# Nanobody interface design against a bacterial flavodoxin-like protein

The target is a bacterial protein with a flavodoxin-like domain, and the binder is a 112-residue nanobody (VHH). The site consists of helical surface and neighbouring loops, with hydrophobic side chains set among charged ones. All structures and binding effects described here are computed, and none has been measured.

Target sequence: MSKALIVFATRSGQTERIAELIAEGLRMTGMEVDIKNASTIKDPAELNGYDAYLFGSATYHGEMMPSMKQLLFLAEKADLEGKCGGSFGSYGWSGEAPPRIFDTMKNIYKMKMGGDCLRLKTVSLEGGTQMAQGYGKEIGKLAA

Starting nanobody sequence: EVQLVESGGGLVQAGGSLRLSCVASGISLENNIVAWYRQPPGNERDWVATIGIARITYADSVKGRFTVSRDNAKNTLYLQMNSLEPEDTATYYCWDFYKEIWGQGTLVTVSS

In silico complex, binder last:
Amino acid sequence: MSKALIVFATRSGQTERIAELIAEGLRMTGMEVDIKNASTIKDPAELNGYDAYLFGSATYHGEMMPSMKQLLFLAEKADLEGKCGGSFGSYGWSGEAPPRIFDTMKNIYKMKMGGDCLRLKTVSLEGGTQMAQGYGKEIGKLAA
Amino acid sequence: EVQLVESGGGLVQAGGSLRLSCVASGISLENNIVAWYRQPPGNERDWVATIGIARITYADSVKGRFTVSRDNAKNTLYLQMNSLEPEDTATYYCWDFYKEIWGQGTLVTVSS
């Protein structure tokens, strides 16, 4: 059975809720899913062993959360090349974190990326639940 | 004040070589992820190469021709460009992951 890892960094809990909805979409494709807070991952080895990865961060003052930036430094040492990747997050204005994470996963880790990154202001706006679950399904199909 | 300053660009004939430098001040390139990007005239900025803590990665279009390196004592990032092609014509920028700062760029023109 394929496994996915979702790692989130959140300020208000909105990005964590997006992660949960993405996980539902991944599970609908038959994947086993682990969801972790970026702040709890201390060793690159904790990132190894999955088929798909989604990294998500809220954007605050035009930057990603510090715990996600730290995670991305750790992930540079992990075995992610060729694995399926995606990025996501909530935002108030511009949402710079998800595209920056996406570029890192694509260019630095050389991951196989699904579509675009997912950015939502809140889960309850613009069909947010459907968009987040749909993103999870997209990545799960890519990893199949 | 954090700054990245690129240099070493110029006009070169196809098949030639250039070495670009990016000197950092106010931030250390050691224990950082640093990269070269390039922006061809009239196009978007494209990733070229990254040197991180554990790994060095290259865009497929430059693999085997370009080599990125870092001199921690001089706080300088290098891009050695060999076998240059007209398609390599671009403004080359260095970028650091930690502060997400861009340099002002150095122009490389490869004539046929």

Numbering is sequential along each chain and follows no antibody scheme. In the starting model, the nanobody's CDR3 lies against target Lys69, Leu72, Phe73 and Arg100, while CDR1 meets target Phe73, Glu76 and Ile108. CDR2 runs from target Glu76, Lys77 and Glu81 across to Ile108 and Lys110, and the framework reaches target Asn107 and Lys110. Each variant is built on the best design so far and compared with it.

## CDR3 and CDR1 against the helices

W95D replaces a CDR3 tryptophan that rests against target Arg100. The mutation is predicted to destabilize the complex severely, and the starting design stays. The variant has no reliable placement on the target, so its contacts cannot be read. Although aspartate could in principle pair with arginine, it is probably a poor substitute for a broad ring that can both cover the arginine and support the nanobody's own loop.

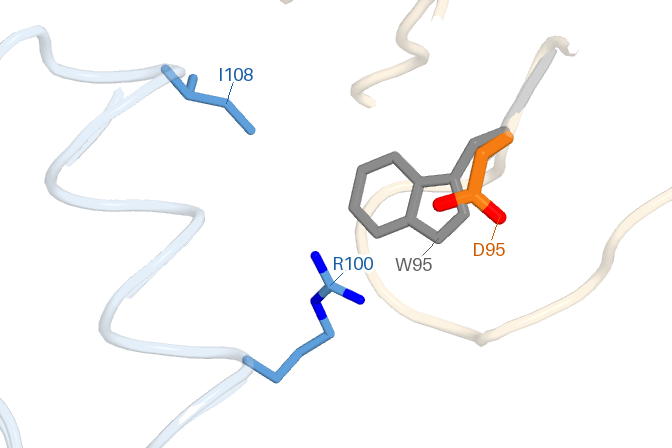
W95D is overlaid on the earlier design's pose, with the old side chain in gray, the new one in orange, and target Arg100 and Ile108 in blue. These views use one predicted model apiece and draw its polar contacts as dashes; the text counts only contacts that most of the models share.

In CDR1, I33L alters a residue that touches target Phe73, Glu76 and Ile108. It is predicted to impair binding and is not kept. How the variant would sit is uncertain. Leucine matches isoleucine in size and is similarly hydrophobic, which suggests that the position of the branch matters here.

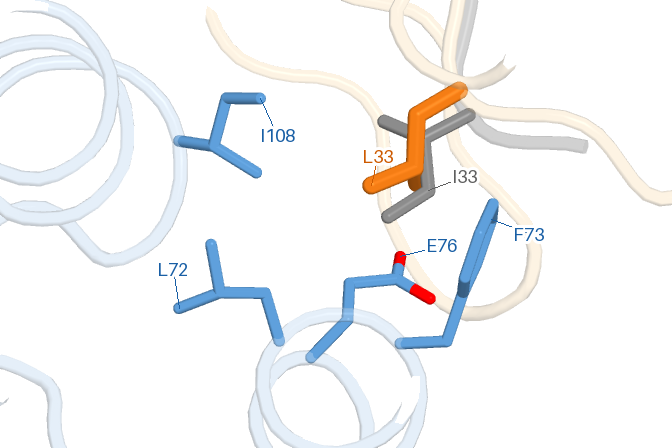
I33L is shown with target Leu72, Phe73, Glu76 and Ile108.

## CDR2 and its neighbours, from target Glu76 to Lys110

R55T changes an arginine that lies along target Glu76, makes a backbone hydrogen bond to it and forms a salt bridge with target Glu81. The variant is predicted to impair binding greatly, so Arg55 stays. No dependable bound arrangement emerges. A short, neutral threonine probably offers too little reach and no charge to complement these two glutamates.

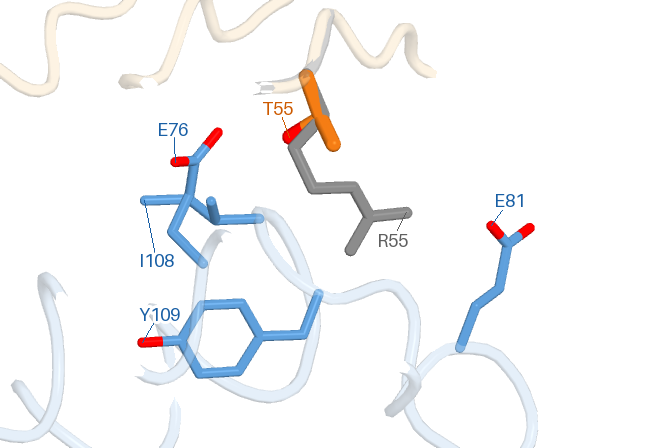
R55T is laid onto the earlier design's pose beside target Glu76, Glu81, Ile108 and Tyr109.

N32R/R55S introduces an arginine in CDR1, where Asn32 only grazes target Phe73, and removes the one beside target Glu76 and Glu81. Together the mutations are predicted to destabilize the complex strongly, and both are dropped. The model leaves the new contacts unresolved. Shortening residue 55 could be enough to explain this, given R55T, but the effect of N32R is not separated.

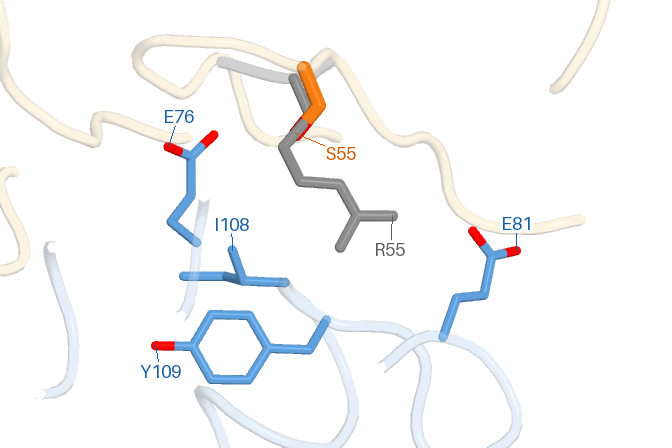
The R55S mutation appears with target Glu76, Glu81, Ile108 and Tyr109.

T50G/R55K removes a threonine side chain that contacts target Ile108 and exchanges the arginine facing the two glutamates for lysine. Predicted binding is essentially unchanged, and the starting design remains the best so far. Gly50 has no persistent contact, while Lys55 keeps the backbone hydrogen bond and packing with target Glu76 but lacks the Glu81 salt bridge. Elsewhere, nanobody Thr57 gains a hydrogen bond to the backbone of target Asn107, and nanobody Ile33, Trp47 and Ile53 lose some packing. A long, positive side chain at 55 may matter more than the particular salt bridge, although the two mutations could be offsetting each other.

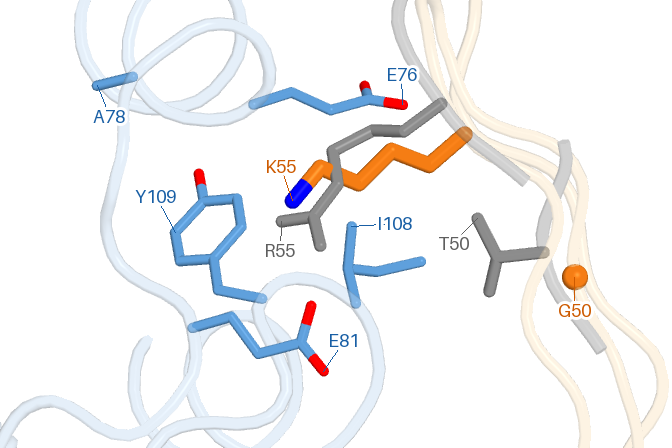
T50G/R55K is shown among target Glu76, Ala78, Glu81, Ile108 and Tyr109.

A54R/T57G involves two more CDR2 residues: Ala54 makes a backbone hydrogen bond to target Glu76 and touches Lys77, while Thr57 leans on target Lys110. The pair is predicted to impair binding sharply and is set aside. With no trustworthy pose, the cause is open. Arginine may be unwelcome beside target Lys77, or glycine may make CDR2 too flexible.

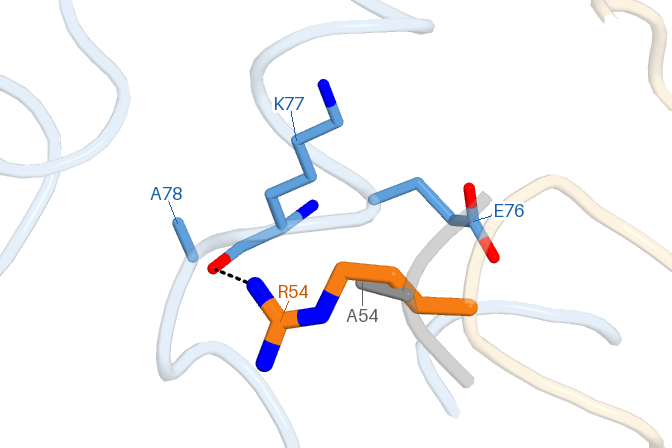
The A54R mutation is drawn next to target Glu76, Lys77 and Ala78.

R55L/T57A puts nonpolar residues in place of the arginine at target Glu76 and Glu81 and the threonine at target Lys110. A large destabilization of the complex is predicted, and neither mutation carries forward. The variant cannot be positioned with confidence. Leucine would bring no charge to the acidic patch, in line with the other neutral replacements at 55, but T57A may also contribute.

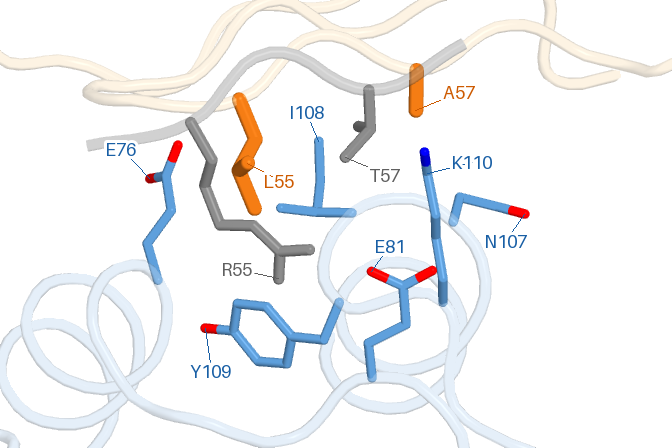
R55L/T57A is shown with target Glu76, Glu81 and the stretch from Asn107 to Lys110.

T57N changes only the threonine that contacts target Lys110. It is predicted to leave the complex about as stable as before, so Thr57 is retained. Asn57 still touches Lys110 and adds a hydrogen bond to the backbone of target Ile108. Nanobody Phe97 gains contacts with target Lys69 and Thr104, while nanobody Ile53 loses target Phe73. The position seems to accept another small, neutral polar residue, with no net benefit from the added bond.

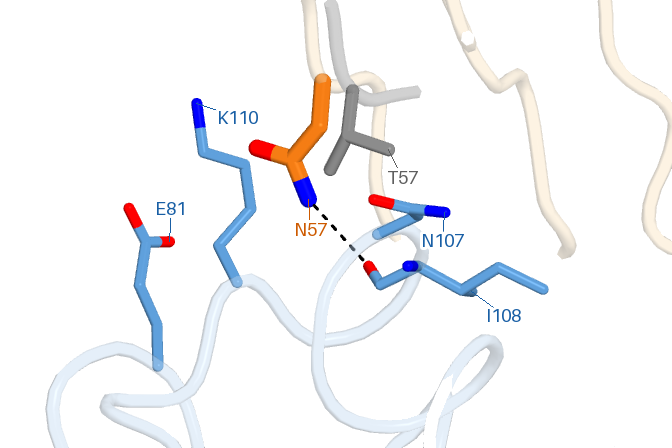
T57N appears beside target Glu81, Asn107, Ile108 and Lys110.

S28T/I53V combines a change at CDR1 Ser28, which has no lasting target contact, with one at Ile53, which touches target Phe73 and Lys77 and makes a backbone hydrogen bond to Glu76. This variant is predicted to improve binding and becomes the best design so far. Val53 preserves those contacts, Thr28 still makes no steady one, and nanobody Thr57 gains a hydrogen bond to the backbone of target Asn107. The smaller valine may let CDR2 settle more favorably, but neither mutation is tested alone, and both carry forward.

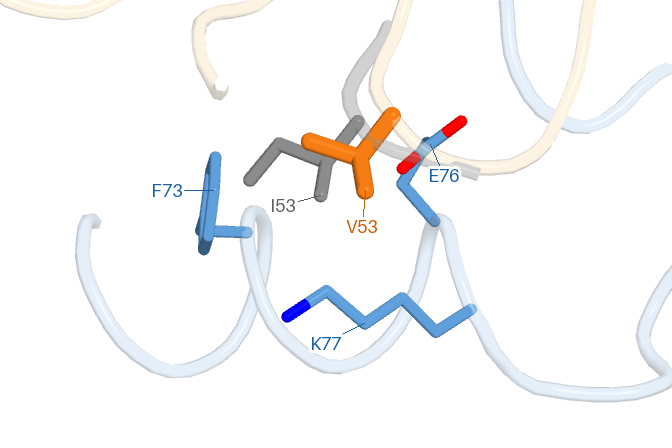
The I53V mutation is shown against target Phe73, Glu76 and Lys77.

I33Q/G52S places polar side chains at Ile33, now in contact with target Phe73 and Glu76, and at Gly52, which just brushes target Glu76. The combination is predicted to destabilize the complex greatly and is discarded. Its binding geometry is undetermined. Glutamine may fit poorly where even leucine is disfavored, and serine may crowd a spot suited to glycine.

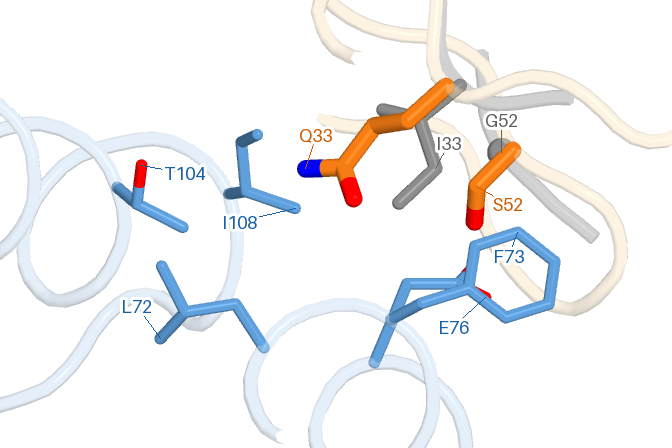
I33Q/G52S is superimposed on the earlier design's pose near target Leu72, Phe73, Glu76, Thr104 and Ile108.

T50I makes the residue resting on target Ile108 larger and more hydrophobic. It is predicted to impair binding severely, so Thr50 stays. The model gives no credible pose to inspect. Since glycine is tolerated here alongside R55K, excess bulk is a likelier cause than loss of the threonine hydroxyl.

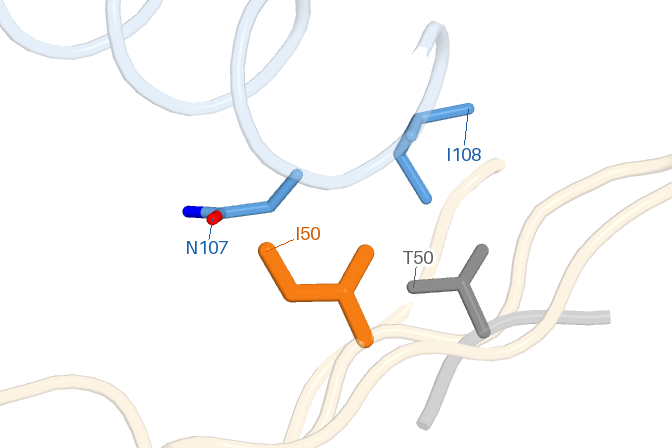
T50I is drawn with target Asn107 and Ile108.

## CDR3 at target Lys69, Leu72 and Phe73

F97N replaces a ring that lies against target Lys69 and Leu72 with a small amide. The complex is predicted to be strongly destabilized, and the mutation is not adopted. No new contacts can be assigned reliably. Asparagine probably cannot cover the nonpolar surface formed by the leucine and the lysine's hydrocarbon chain.

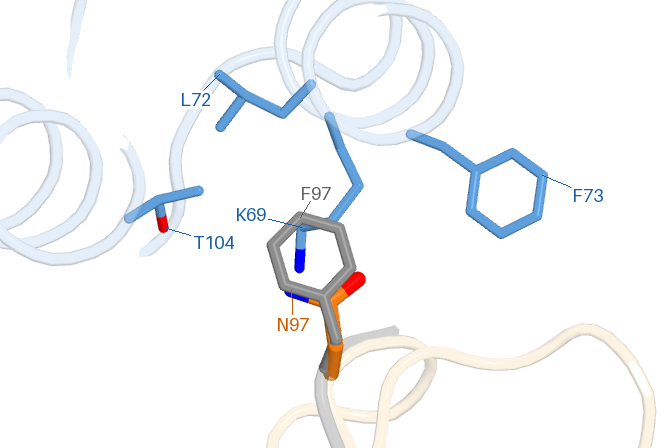
F97N is overlaid on the earlier design's pose with target Lys69, Leu72, Phe73 and Thr104.

Y98R changes the neighbouring tyrosine, which at this stage packs against target Lys69 and makes a backbone hydrogen bond to it. The mutation is predicted to stabilize the complex and joins S28T/I53V in the best design so far. Arg98 keeps the hydrogen bond and lies against target Phe73, while nanobody Glu100 gains packing with Lys69. Arginine's long chain and flat, positive end suit an aromatic partner, which may explain the gain.

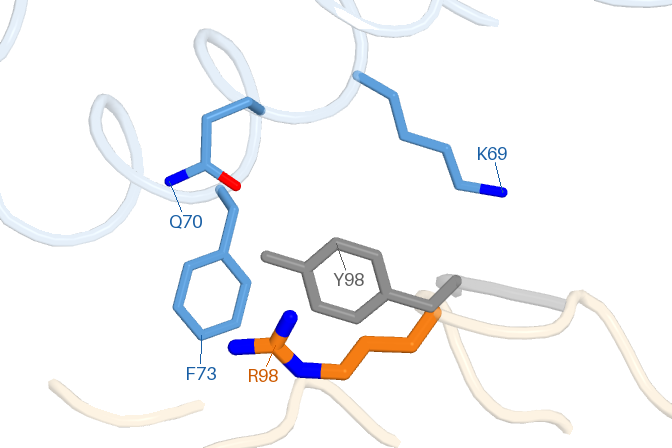
Y98R is shown beside target Lys69, Gln70 and Phe73.

N32G/F97R removes the asparagine that skims target Phe73 and replaces Phe97, which now contacts target Lys69, Leu72 and Phe73 and makes a backbone hydrogen bond to Lys69. The variant is predicted to impair binding heavily and is left behind. It finds no well-defined position on the target. A positive charge at 97 plausibly suits neither the hydrophobic patch nor the nearby lysine, though glycine at 32 could also unsettle CDR1.

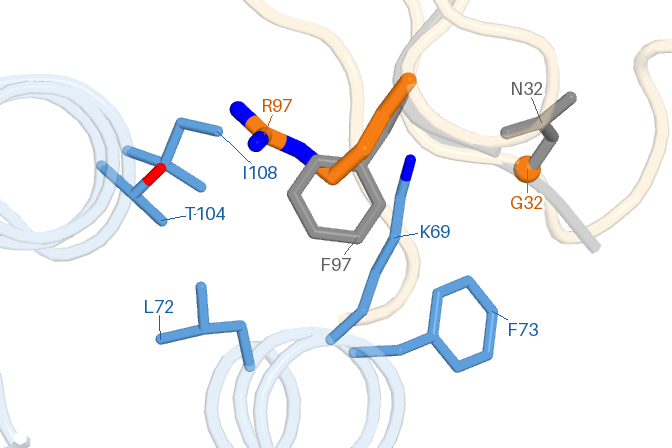
N32G/F97R is laid onto the earlier design's pose among target Lys69, Leu72, Phe73, Thr104 and Ile108.

F97L exchanges the same ring, against target Lys69, Leu72 and Phe73, for a smaller aliphatic side chain. Binding is predicted to improve, and F97L is added to the best design so far. Leu97 touches Leu72 and Phe73 but gives up the contacts with Lys69. Nanobody Arg55 now reaches target Ile108, and nanobody Glu100 meets target Glu63 despite their like charges. Meanwhile, nanobody Val53 and Ala54 lose target Lys77, and Val53 also loses Phe73. Leucine may keep the patch covered while allowing a better overall seating, but these mixed changes do not clearly explain the gain.

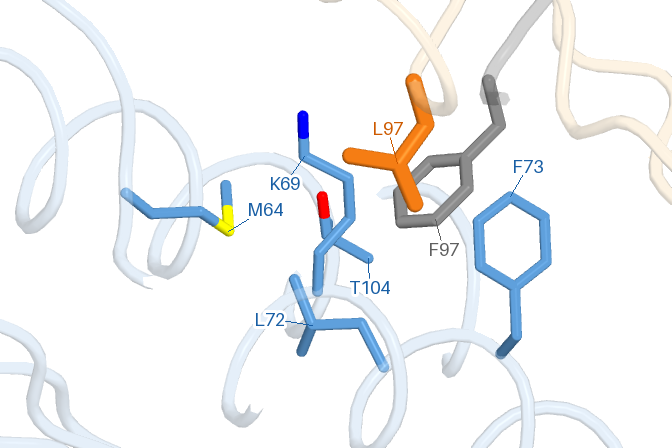
F97L appears with target Met64, Lys69, Leu72, Phe73 and Thr104.

R98N shortens the residue that lies on target Phe73 and makes a backbone hydrogen bond to Lys69. It is predicted to destabilize the complex, so Arg98 is kept. Asn98 retains the hydrogen bond but no longer contacts Phe73, supporting the inference that reaching this ring is part of arginine's advantage.

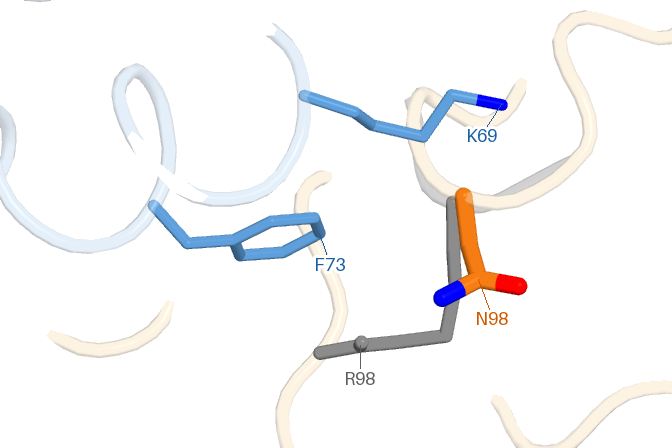
R98N is drawn next to target Lys69 and Phe73.

N32I/L97F puts isoleucine at the CDR1 position on the fringe of target Phe73 and restores phenylalanine where Leu97 touches target Leu72 and Phe73. The pair is predicted to impair binding greatly and is not retained. Ile32 still only grazes Phe73, and Phe97 sits against Lys69 and Leu72. CDR2 regains target Lys77 and adds a hydrogen bond to the backbone of target Ala78, but nanobody Ile33 and Arg55 both lose target Ile108. This partly reverses the shift seen with F97L and suggests that covering Ile108 is worth more than touching Lys77, although N32I may share responsibility.

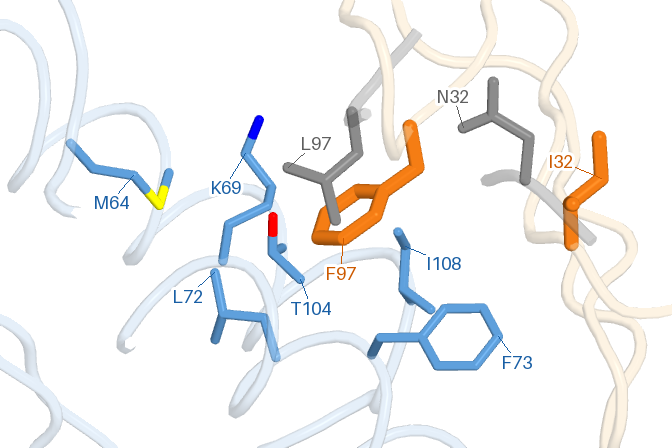
N32I/L97F is shown with target Met64, Lys69, Leu72, Phe73, Thr104 and Ile108.

## The CDR2 edge near target Asn107 and Lys110

T57D introduces a negative charge where threonine hydrogen-bonds to the backbone of target Asn107 and contacts Lys110. The mutation is predicted to destabilize the complex severely, and Thr57 stays. Asp57 loses both interactions and lies close to target Glu81, while nanobody Lys63 comes near target Lys110. Nanobody Ile33 and Arg55 again lose target Ile108. Because the similarly sized asparagine is tolerated in an earlier background, charge repulsion is the likely cause.

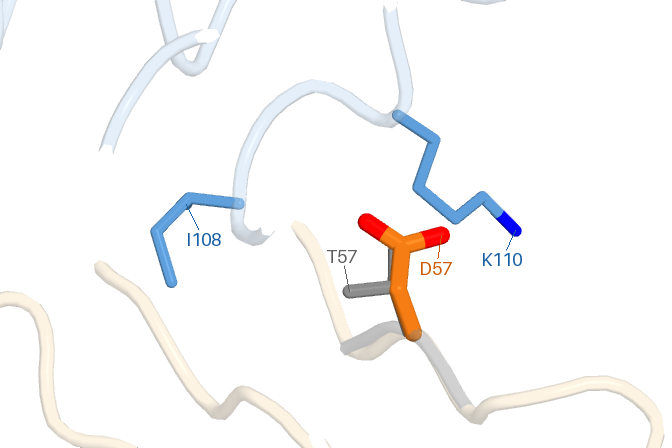
T57D is shown with target Ile108 and Lys110, with the earlier binder laid onto the variant's pose.

## The interface as a whole

The best design overall carries S28T/I53V/F97L/Y98R. It is predicted to bind far better than the starting nanobody, and its interface is modelled with confidence.

Final nanobody sequence: EVQLVESGGGLVQAGGSLRLSCVASGITLENNIVAWYRQPPGNERDWVATIGVARITYADSVKGRFTVSRDNAKNTLYLQMNSLEPEDTATYYCWDLRKEIWGQGTLVTVSS

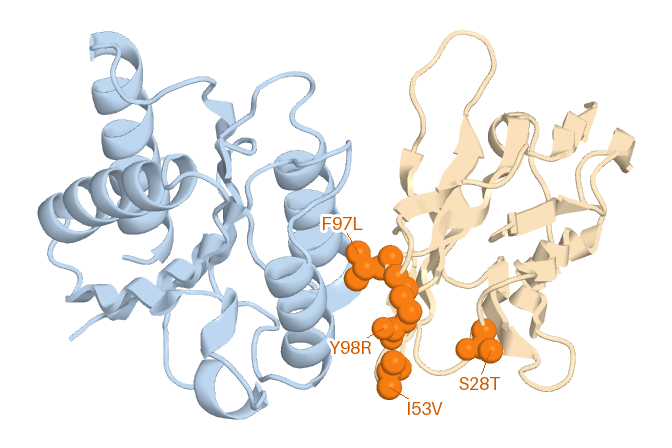
The whole final complex shows the target in pale blue and the nanobody in pale orange, with side chains that differ from the start as orange spheres.

The predictions favor a binder that covers target Leu72, Phe73 and Ile108 with closely fitting side chains of moderate size. In this nanobody, that means isoleucine at 33, leucine at 97 and a small residue such as threonine at 50, with arginine at 98 reaching Phe73. Valine at 53 is favored in combination with Thr28. Trp95 is worth keeping, even though it is not among the final model's direct contacts.

Around that centre, the models favor backbone hydrogen bonds from nanobody residues 53 to 55 to target Glu76, a long positive side chain at 55, and a small neutral polar one at 57. Nanobody Glu100 forms salt bridges with target Lys69 and Arg100, and nanobody Trp47 and Tyr58 engage target Asn107 and Lys110 respectively, but no variant tests these positions.

The predictions argue against aspartate at nanobody position 57 or 95, added bulk at 50, a reshaped side chain at 33, a short or neutral one at 55, a polar one at 97, and one at 98 too short to reach target Phe73.